The target was an alpha-L-arabinofuranosidase B arabinose-binding domain-containing protein from Streptomyces, possibly a single domain of it.

Target sequence: MPDLSLSSNNFPDFYVIERVGDVDIAKIETDIDRGNATFGWSGLQLDFGETGQLQRAVAPLGFYLRIDPLDGFRVHGKFYTAIVDAAVKAEVLEESTFVLERAEIDPEQVSFHSVKFPDRFLRHRNFQLFAEPVSTPADLQDACFRIAAPLAQGR

Starting minibinder: MKKYLLVLTLYKDGDPISVIVFLDKVDEEKVEKIKELIEKKAEELELDDIYIEIYYDPDAEPSDETLSFPPDESEEEIAKIALKKLREQ

Computed backbone of the complex, before any changes:
């Protein structure tokens, strides 16, 4: 499971970060920020076309980046590993699953295409992460991320 | 009355460790009180690098990965046990 960080292509000093369930982009200033912005990709490799999940790679562990359709498709950190009900667990997993794709606006960079909501991509808006349809050049810029080295050492 | 996760993270010698407390049938006031008690106890023990997060999580259930308590367990006892568990890791 490769560890990574994700910076915004159009705000490259801002990284995807999970803090108290909120997934945003932010400048990284502290050791706590570095941990909160370090994720693992569930696949063995970061290959285009692969499906997978983004999960916290630094404590607290067991949290996935999950699209919440009941909260305007806001992306949250969701504690996944302790879900007991199999149907709930499967639904949360599907809502946390993405296809790793070349970003349309910059094919050397990446986008995350929702498996559960195939018309939606991860994108930032007002420094918060959502899954939304992307159609304009501005939307496509917001949905473009750079894979970078992990900002903290993982578990 | 809701379900919450109270997540304690300690940064000791650069290596973060966590305890995840599952709280069921509590209101936000009780969860905040437990957080405050943990912060007070941590200050008394000179644990400066503790970080405490509150998650509302309606899908959470008790598991081997969480610390759980009887519904009427006192805030003080919850805080004491949670911090002890964190330090023993």
């Amino acid at each position: 499971m490769p560890d990574l960080s994700l910076s915004s292509n159009n705000f490259p000093d801002f990284y995807v970060i999970e803090r108290v369930g909120d997934v945003d982009i932010a400048k990284i200033e502290t050791d706590i920020d570095r941990g909160n912005a370090t994720f693992g990709w569930s696949g063995l490799q970061l290959d285009f076309g692969e499906t997978g999940q983004l999960q916290r790679a630094v404590a607290p562990l067991g949290f996935y980046l999950r699209i919440d359709p009941l909260d305007g498709f806001r992306v949250h950190g969701k504690f996944y590993t302790a879900i007991v009900d199999a149907a709930v667990k499967a639904e949360v997993l599907e809502e946390s699953t993405f296809v790793l794709e070349r970003a349309e606006i910059d094919p050397e960079q990446v986008s995350f295409h929702s498996v559960k909501f195939p018309d939606r991509f991860l994108r930032h808006r007002n420094f918060q992460l959502f899954a939304e349809p992307v159609s304009t050049p501005a939307d496509l810029q917001d949905a473009c991320f750079r894979i970078a080295a992990p900002l903290a050492q993982g578990r | 009355m809701k379900k919450y996760l109270l997540v304690l993270t300690l940064y000791k010698d650069g290596d973060p460790i966590s305890v995840i407390v599952f709280l069921d049938k509590v209101d936000e006031e009780k969860v905040e009180k437990i957080k405050e008690l943990i912060e007070k106890k941590a200050e008394e023990l000179e644990l400066d690098d503790i970080y405490i997060e509150i998650y509302y999580d309606p899908d959470a259930e008790p598991s081997d990965e969480t610390l759980s308590f009887p519904p009427d367990e006192s805030e003080e006892e919850i805080a004491k046990i949670a911090l002890k568990k964190l330090r023993e890791q």

Every structure and effect on binding described here came from computation, not experiment.

## S18N and P62A

The first variant paired S18N with P62A, and the predicted call was much weaker binding than the starting design, the initial reference. Binder Ser18 had rested against target Pro60, which asparagine only grazed. Binder position 62 stayed marginal to target Val84. Elsewhere, the binder's Glu53 and Tyr55 lost hydrogen bonds to the target's Val20 backbone and Glu18, respectively.

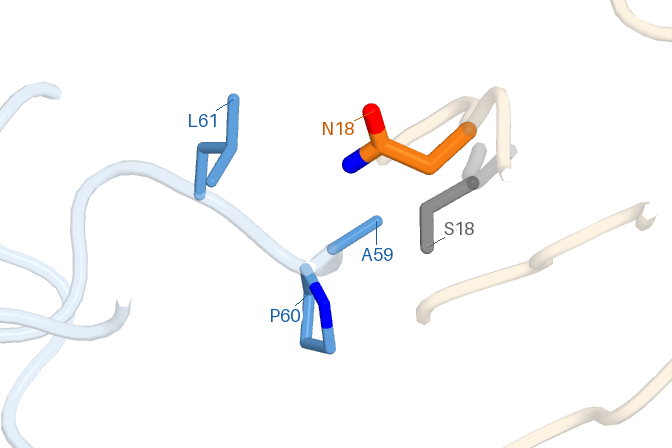
S18N near target Ala59, Pro60 and Leu61, with the old side chain gray, the new one orange and target residues blue. Throughout, dashed lines are the polar contacts of just the one model drawn; a bond that most other predictions lack is treated as absent in the text.

## L5M and F69L

Swapped into the reference, L5M and F69L greatly boosted predicted binding, and both were carried forward. Binder Met5, on the first strand, lay against target Phe79 as leucine had, while position 69 made no lasting contact either way. New packing joined binder Val7 to target Val20, binder Tyr11 to target Asp31, and binder Ile20 to target Phe63. Flexible methionine may have helped the sheet settle, though neither substitution was tested alone. The same two hydrogen bonds vanished here too, so they seemed dispensable.

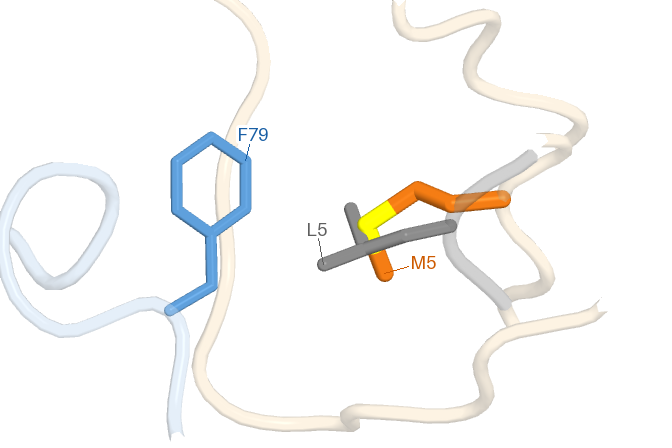
L5M beside target Phe79.

## M5K and E61R

Introducing M5K and E61R gave a steep decline in predicted binding, with no reliable pose. Lysine put a charge where the binder had covered target Phe79, a plausible cost. Arginine reversed the charge of binder Glu61, a loop residue that had touched target Val84 and bonded backbone to backbone with target Ala82.

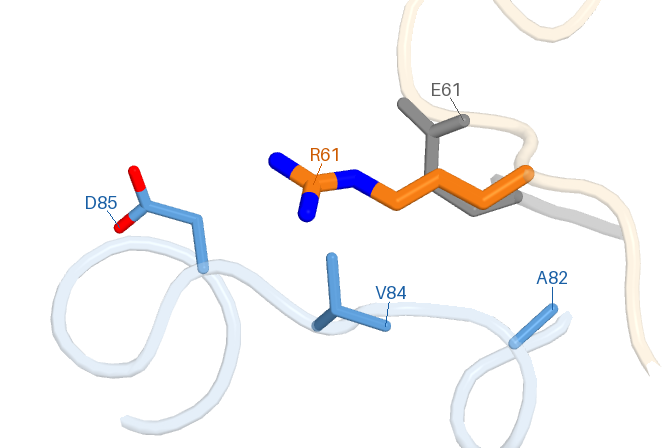
E61R, laid onto the reference pose, near target Ala82, Val84 and Asp85.

## S18R and D59Y

For S18R with D59Y, the prediction was far poorer binding and an uncertain placement. Arginine may have been too large for the serine's spot beside target Pro60. Tyrosine could not reproduce the salt bridge between binder Asp59 and target Lys78.

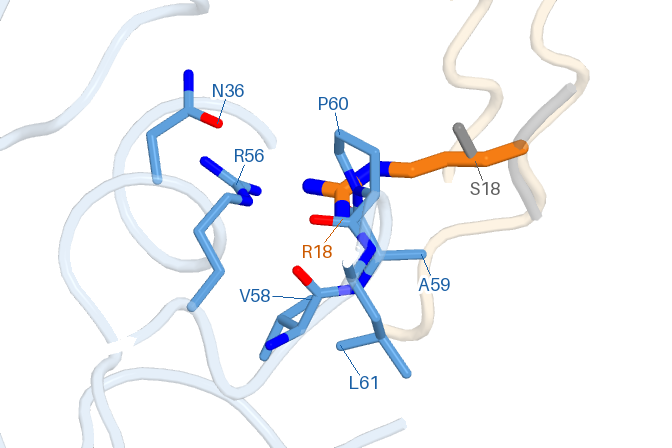
S18R, laid onto the reference pose, near target Val58, Ala59, Pro60 and Leu61.

## Y11W and D57I

Y11W and D57I severely impaired modelled binding, leaving no trustworthy pose. Binder Tyr11 had sat against target Asp31 and Ile32, where tryptophan added bulk. Isoleucine removed the charge of binder Asp57, the loop's other salt-bridge partner for target Lys78. Either could have been responsible.

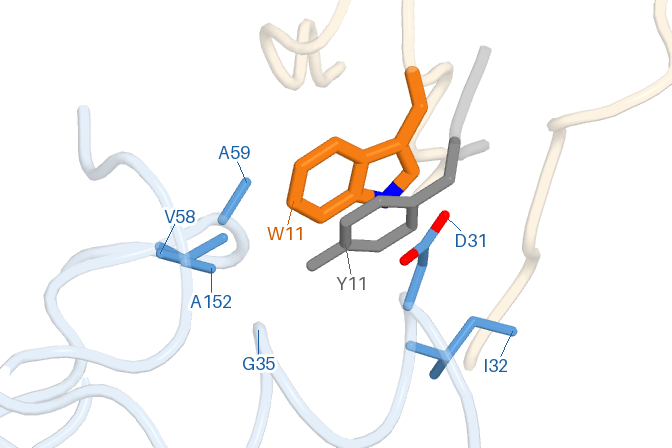
Y11W near target Asp31, Ile32 and Gly35.

## Y55H and D59H

With Y55H and D59H came a large predicted drop in binding, and the complex could not be modelled with confidence. Binder Tyr55, on the third strand, had contacted target Val20, Gly21, Phe63 and Phe79 and hydrogen-bonded to the last one's backbone. Smaller, more polar histidine probably suited that greasy patch poorly, and at binder position 59 it offered target Lys78 no negative charge.

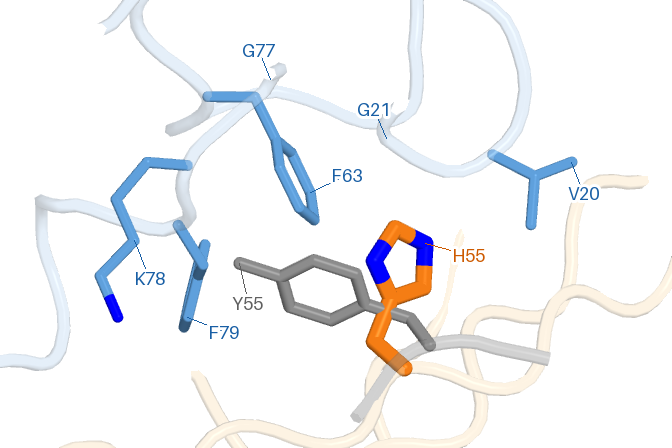
Y55H among target Val20, Gly21, Phe63 and Phe79.

## D49A and Y51L

The computed verdict on D49A with Y51L was much weaker binding. Binder position 49 had no stable contact before or after. Binder Tyr51 had packed against target Ile32, which the shorter leucine hardly reached, suggesting that the ring's length mattered. Other contacts shifted too, with binder Val7 leaving target Val20.

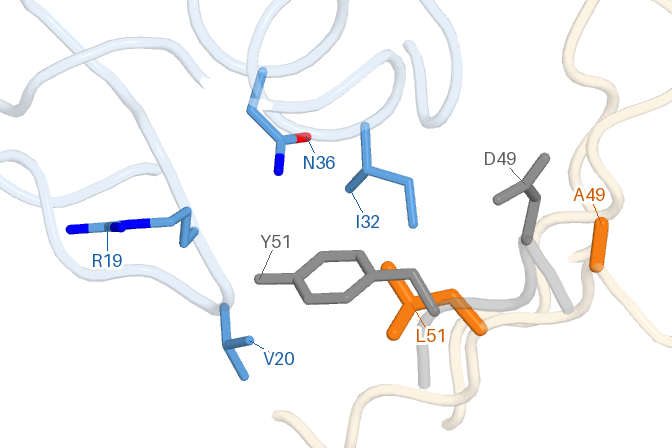
Y51L and D49A near target Arg19, Val20, Ile32 and Asn36.

## I20V and E61F

Placed in the reference, I20V and E61F sharply reduced predicted binding and yielded no dependable pose. Binder Ile20 had touched both Phe63 and Phe79 of the target, and valine, one carbon smaller, may have left a gap. Phenylalanine might also have disturbed the binder loop beside target Ala82 and Val84.

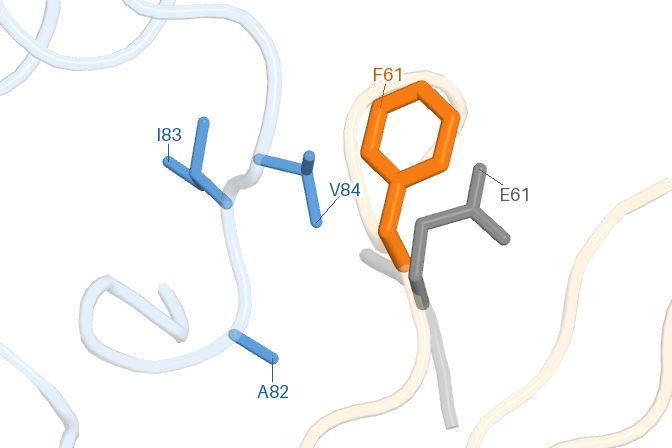
E61F near target Ala82, Ile83 and Val84.

## P16F and D59E

Introducing P16F and D59E brought an improvement in predicted binding, and this variant became the reference. On the binder's second strand, Pro16 had touched only target Val58, whereas phenylalanine also reached Asp31, Gly35 and Ala152. Binder Glu59 preserved the salt bridge to target Lys78 and the packing on Val88. Binder Tyr51 gained a hydrogen bond to the backbone of target Arg19, although binder Tyr11 left target Ile32 and binder Ile20 left target Phe63. The ring's broader footprint was a likely contributor, but the pair was never separated.

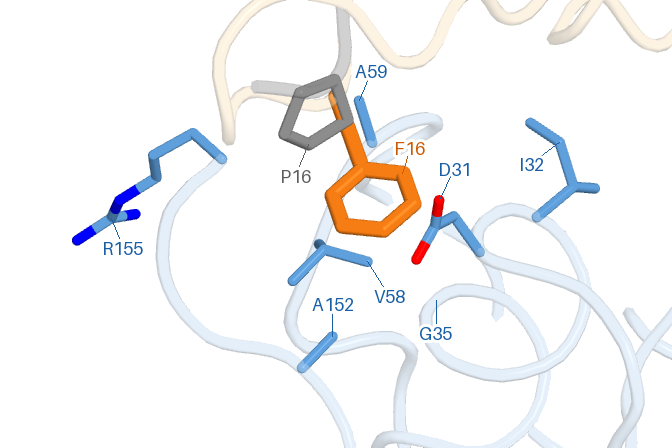
P16F among target Asp31, Gly35, Val58 and Ala152.

## F16H and E61M

F16H with E61M drew a prediction of far weaker binding, without a credible pose. Histidine kept a ring at binder position 16 but was probably too polar for target Val58 and Ala152. Methionine was another replacement for binder Glu61 to appear in a poor variant, though a side-chain swap need not break a backbone hydrogen bond.

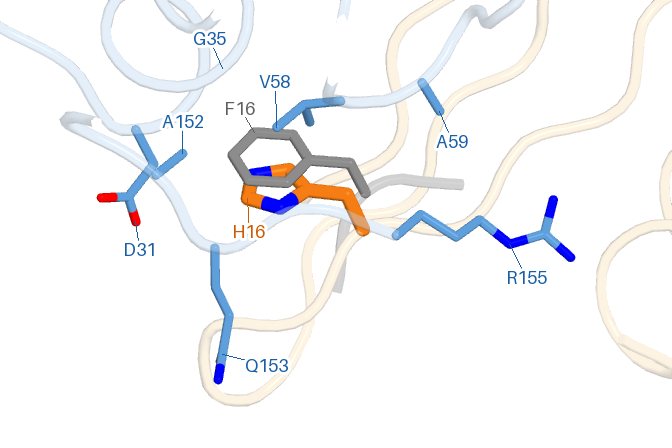
F16H near target Asp31, Gly35, Val58 and Ala152.

## V7M and E65V

Swapping in V7M and E65V badly impaired computed binding. Binder Val7 had nestled against target Val20 and Pro60, but the longer methionine went to target Phe63 instead. Binder Val65 reached target Phe79, where glutamate had made no steady contact. Meanwhile, binder Tyr51 lost its hold on target Arg19, so the new hydrophobic contacts apparently came at the expense of the existing fit.

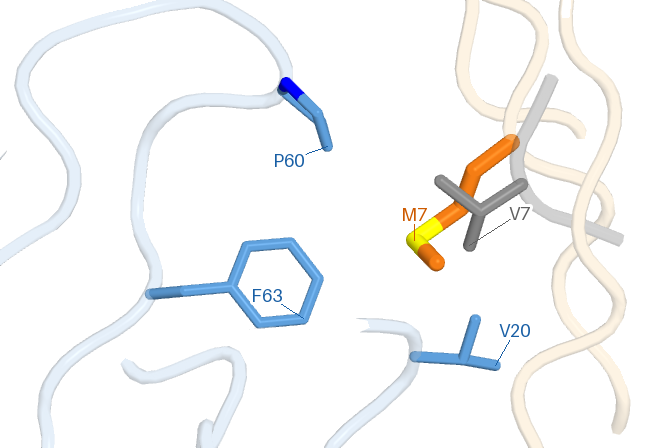
V7M near target Val20, Pro60 and Phe63.

## Y11F and E53P

Y11F and E53P produced a large decline in predicted binding. Binder Phe11 still touched target Asp31 but, lacking a hydroxyl, lost tyrosine's hydrogen bond to target Arg34. Binder Pro53 kept the contact with target Val20, yet proline has no backbone NH and may have distorted the third strand. Binder Val7 and Ser18 also slipped off target Val20 and Pro60, respectively.

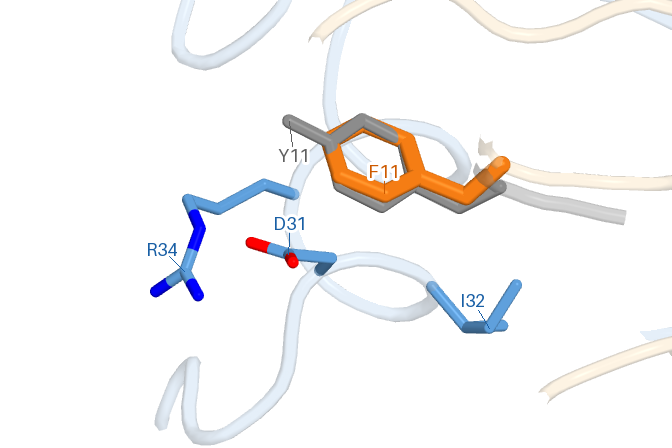
Y11F near target Asp31, Ile32 and Arg34.

## Y51L and D57E

The predicted call for Y51L with D57E was much poorer binding. Binder Leu51 touched target Ile32 but gave up tyrosine's packing and hydrogen bond with target Arg19. Binder Glu57 retained the salt bridge to target Lys78 while losing the packing against it, and binder Tyr55 lost its bond to the target Phe79 backbone. Conserving charge and hydrophobic character was apparently not enough.

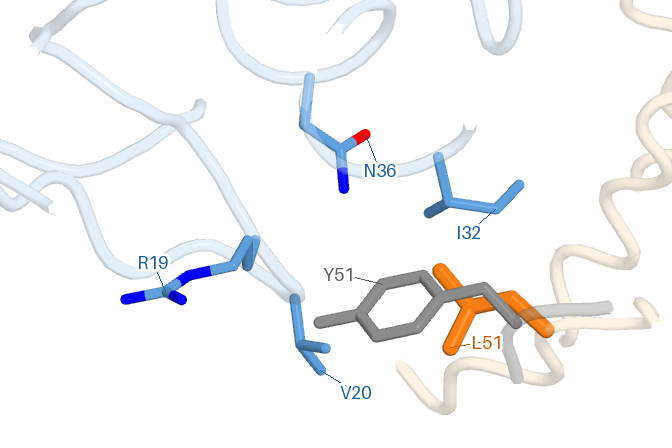
Y51L near target Arg19, Val20, Ile32 and Asn36.

## M5S and A60R

Added to the reference, M5S and A60R greatly weakened modelled binding, and no convincing pose emerged. Serine offered little to cover target Phe79, fitting the idea that binder position 5 needed a sizeable hydrophobic residue. Arginine also added bulk and charge where binder Ala60 had just brushed target Ala82.

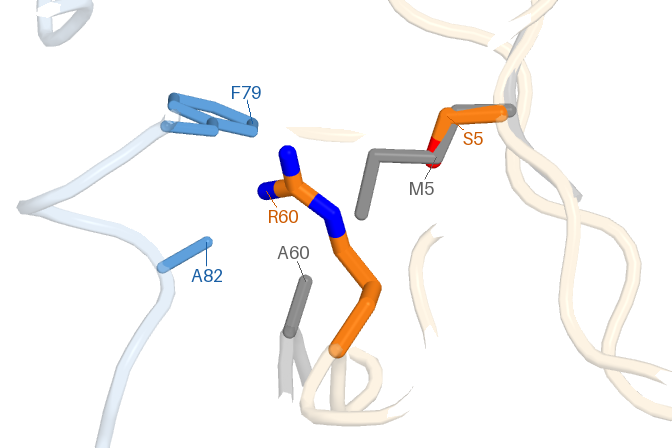
A60R and M5S, laid onto the reference pose, near target Phe79 and Ala82.

## F16R and Y51L

Introducing F16R and Y51L led to a steep fall in predicted binding and an unresolved pose. Arginine might have paired with target Asp31, but like histidine it probably matched the nonpolar surface around target Val58 poorly. Leucine again removed the hydroxyl that had linked binder Tyr51 to target Arg19.

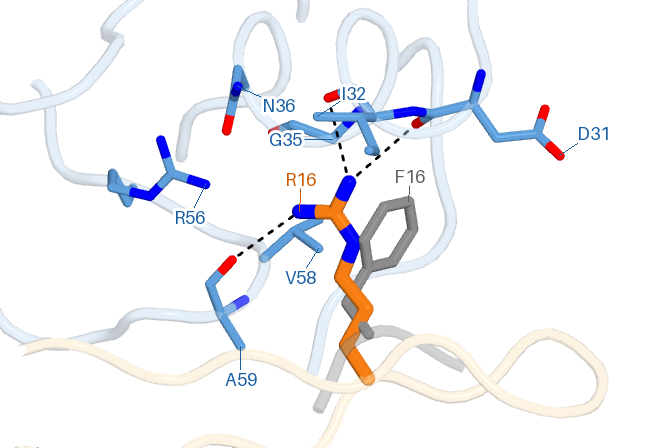
F16R near target Asp31, Ile32, Gly35 and Val58.

## Y11F and E59N

For Y11F with E59N, the forecast was far weaker binding, with no reliable placement. Each removed a group used in a polar contact: the binder hydroxyl bonded to target Arg34 and the binder carboxylate paired with target Lys78.

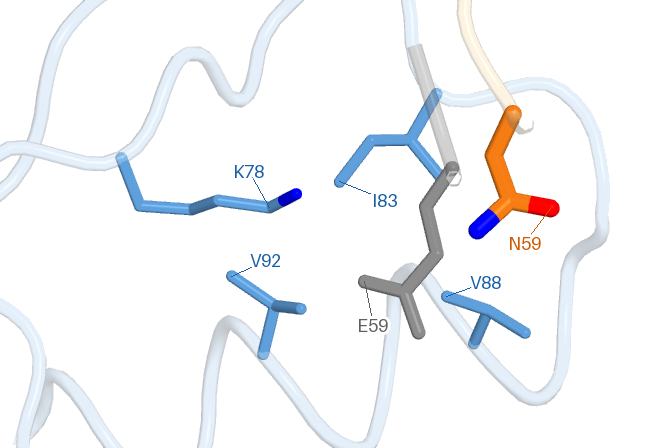
E59N near target Lys78, Ile83, Val88 and Val92.

## What the predictions favored

The best design carried L5M, P16F, D59E and F69L. It had a confidently modelled interface and was predicted to bind far better than the start.

Final sequence: MKKYMLVLTLYKDGDFISVIVFLDKVDEEKVEKIKELIEKKAEELELDDIYIEIYYDPEAEPSDETLSLPPDESEEEIAKIALKKLREQ

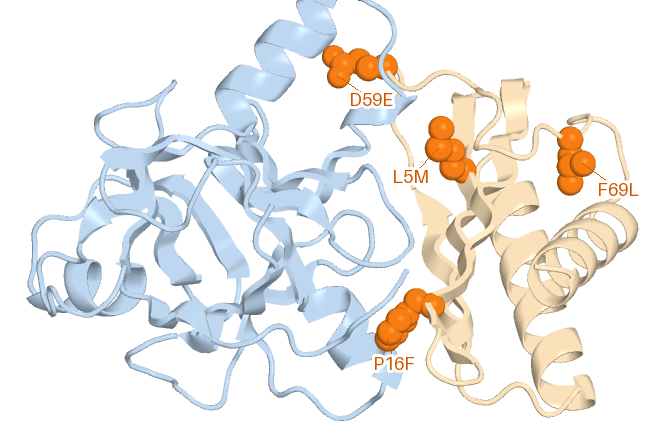
The final complex, with the target pale blue, the binder pale orange and the side chains changed from the start as orange spheres.

Because substitutions came in pairs, each positional preference remained an inference. The predictions favored hydrophobic cover for target Val20, Phe63 and Phe79, supplied by binder Met5, Val7, Ile20 and Tyr55. They favored phenylalanine at binder position 16 against target Val58 and Ala152, and a small serine at 18 beside target Pro60. Tyrosines at binder positions 11 and 51 combined packing with hydrogen bonds to target Arg34 and the Arg19 backbone. Target Lys78 was best served by two acids, binder Asp57 and Glu59, with binder Glu61 retained beside target Ala82 and Val84.

The changes to avoid, by these predictions, were polar or charged residues at binder positions 5 and 16, larger ones at 7 and 18, proline in the third strand, replacement of the interface tyrosines, and loss of the acids at 57, 59 or 61.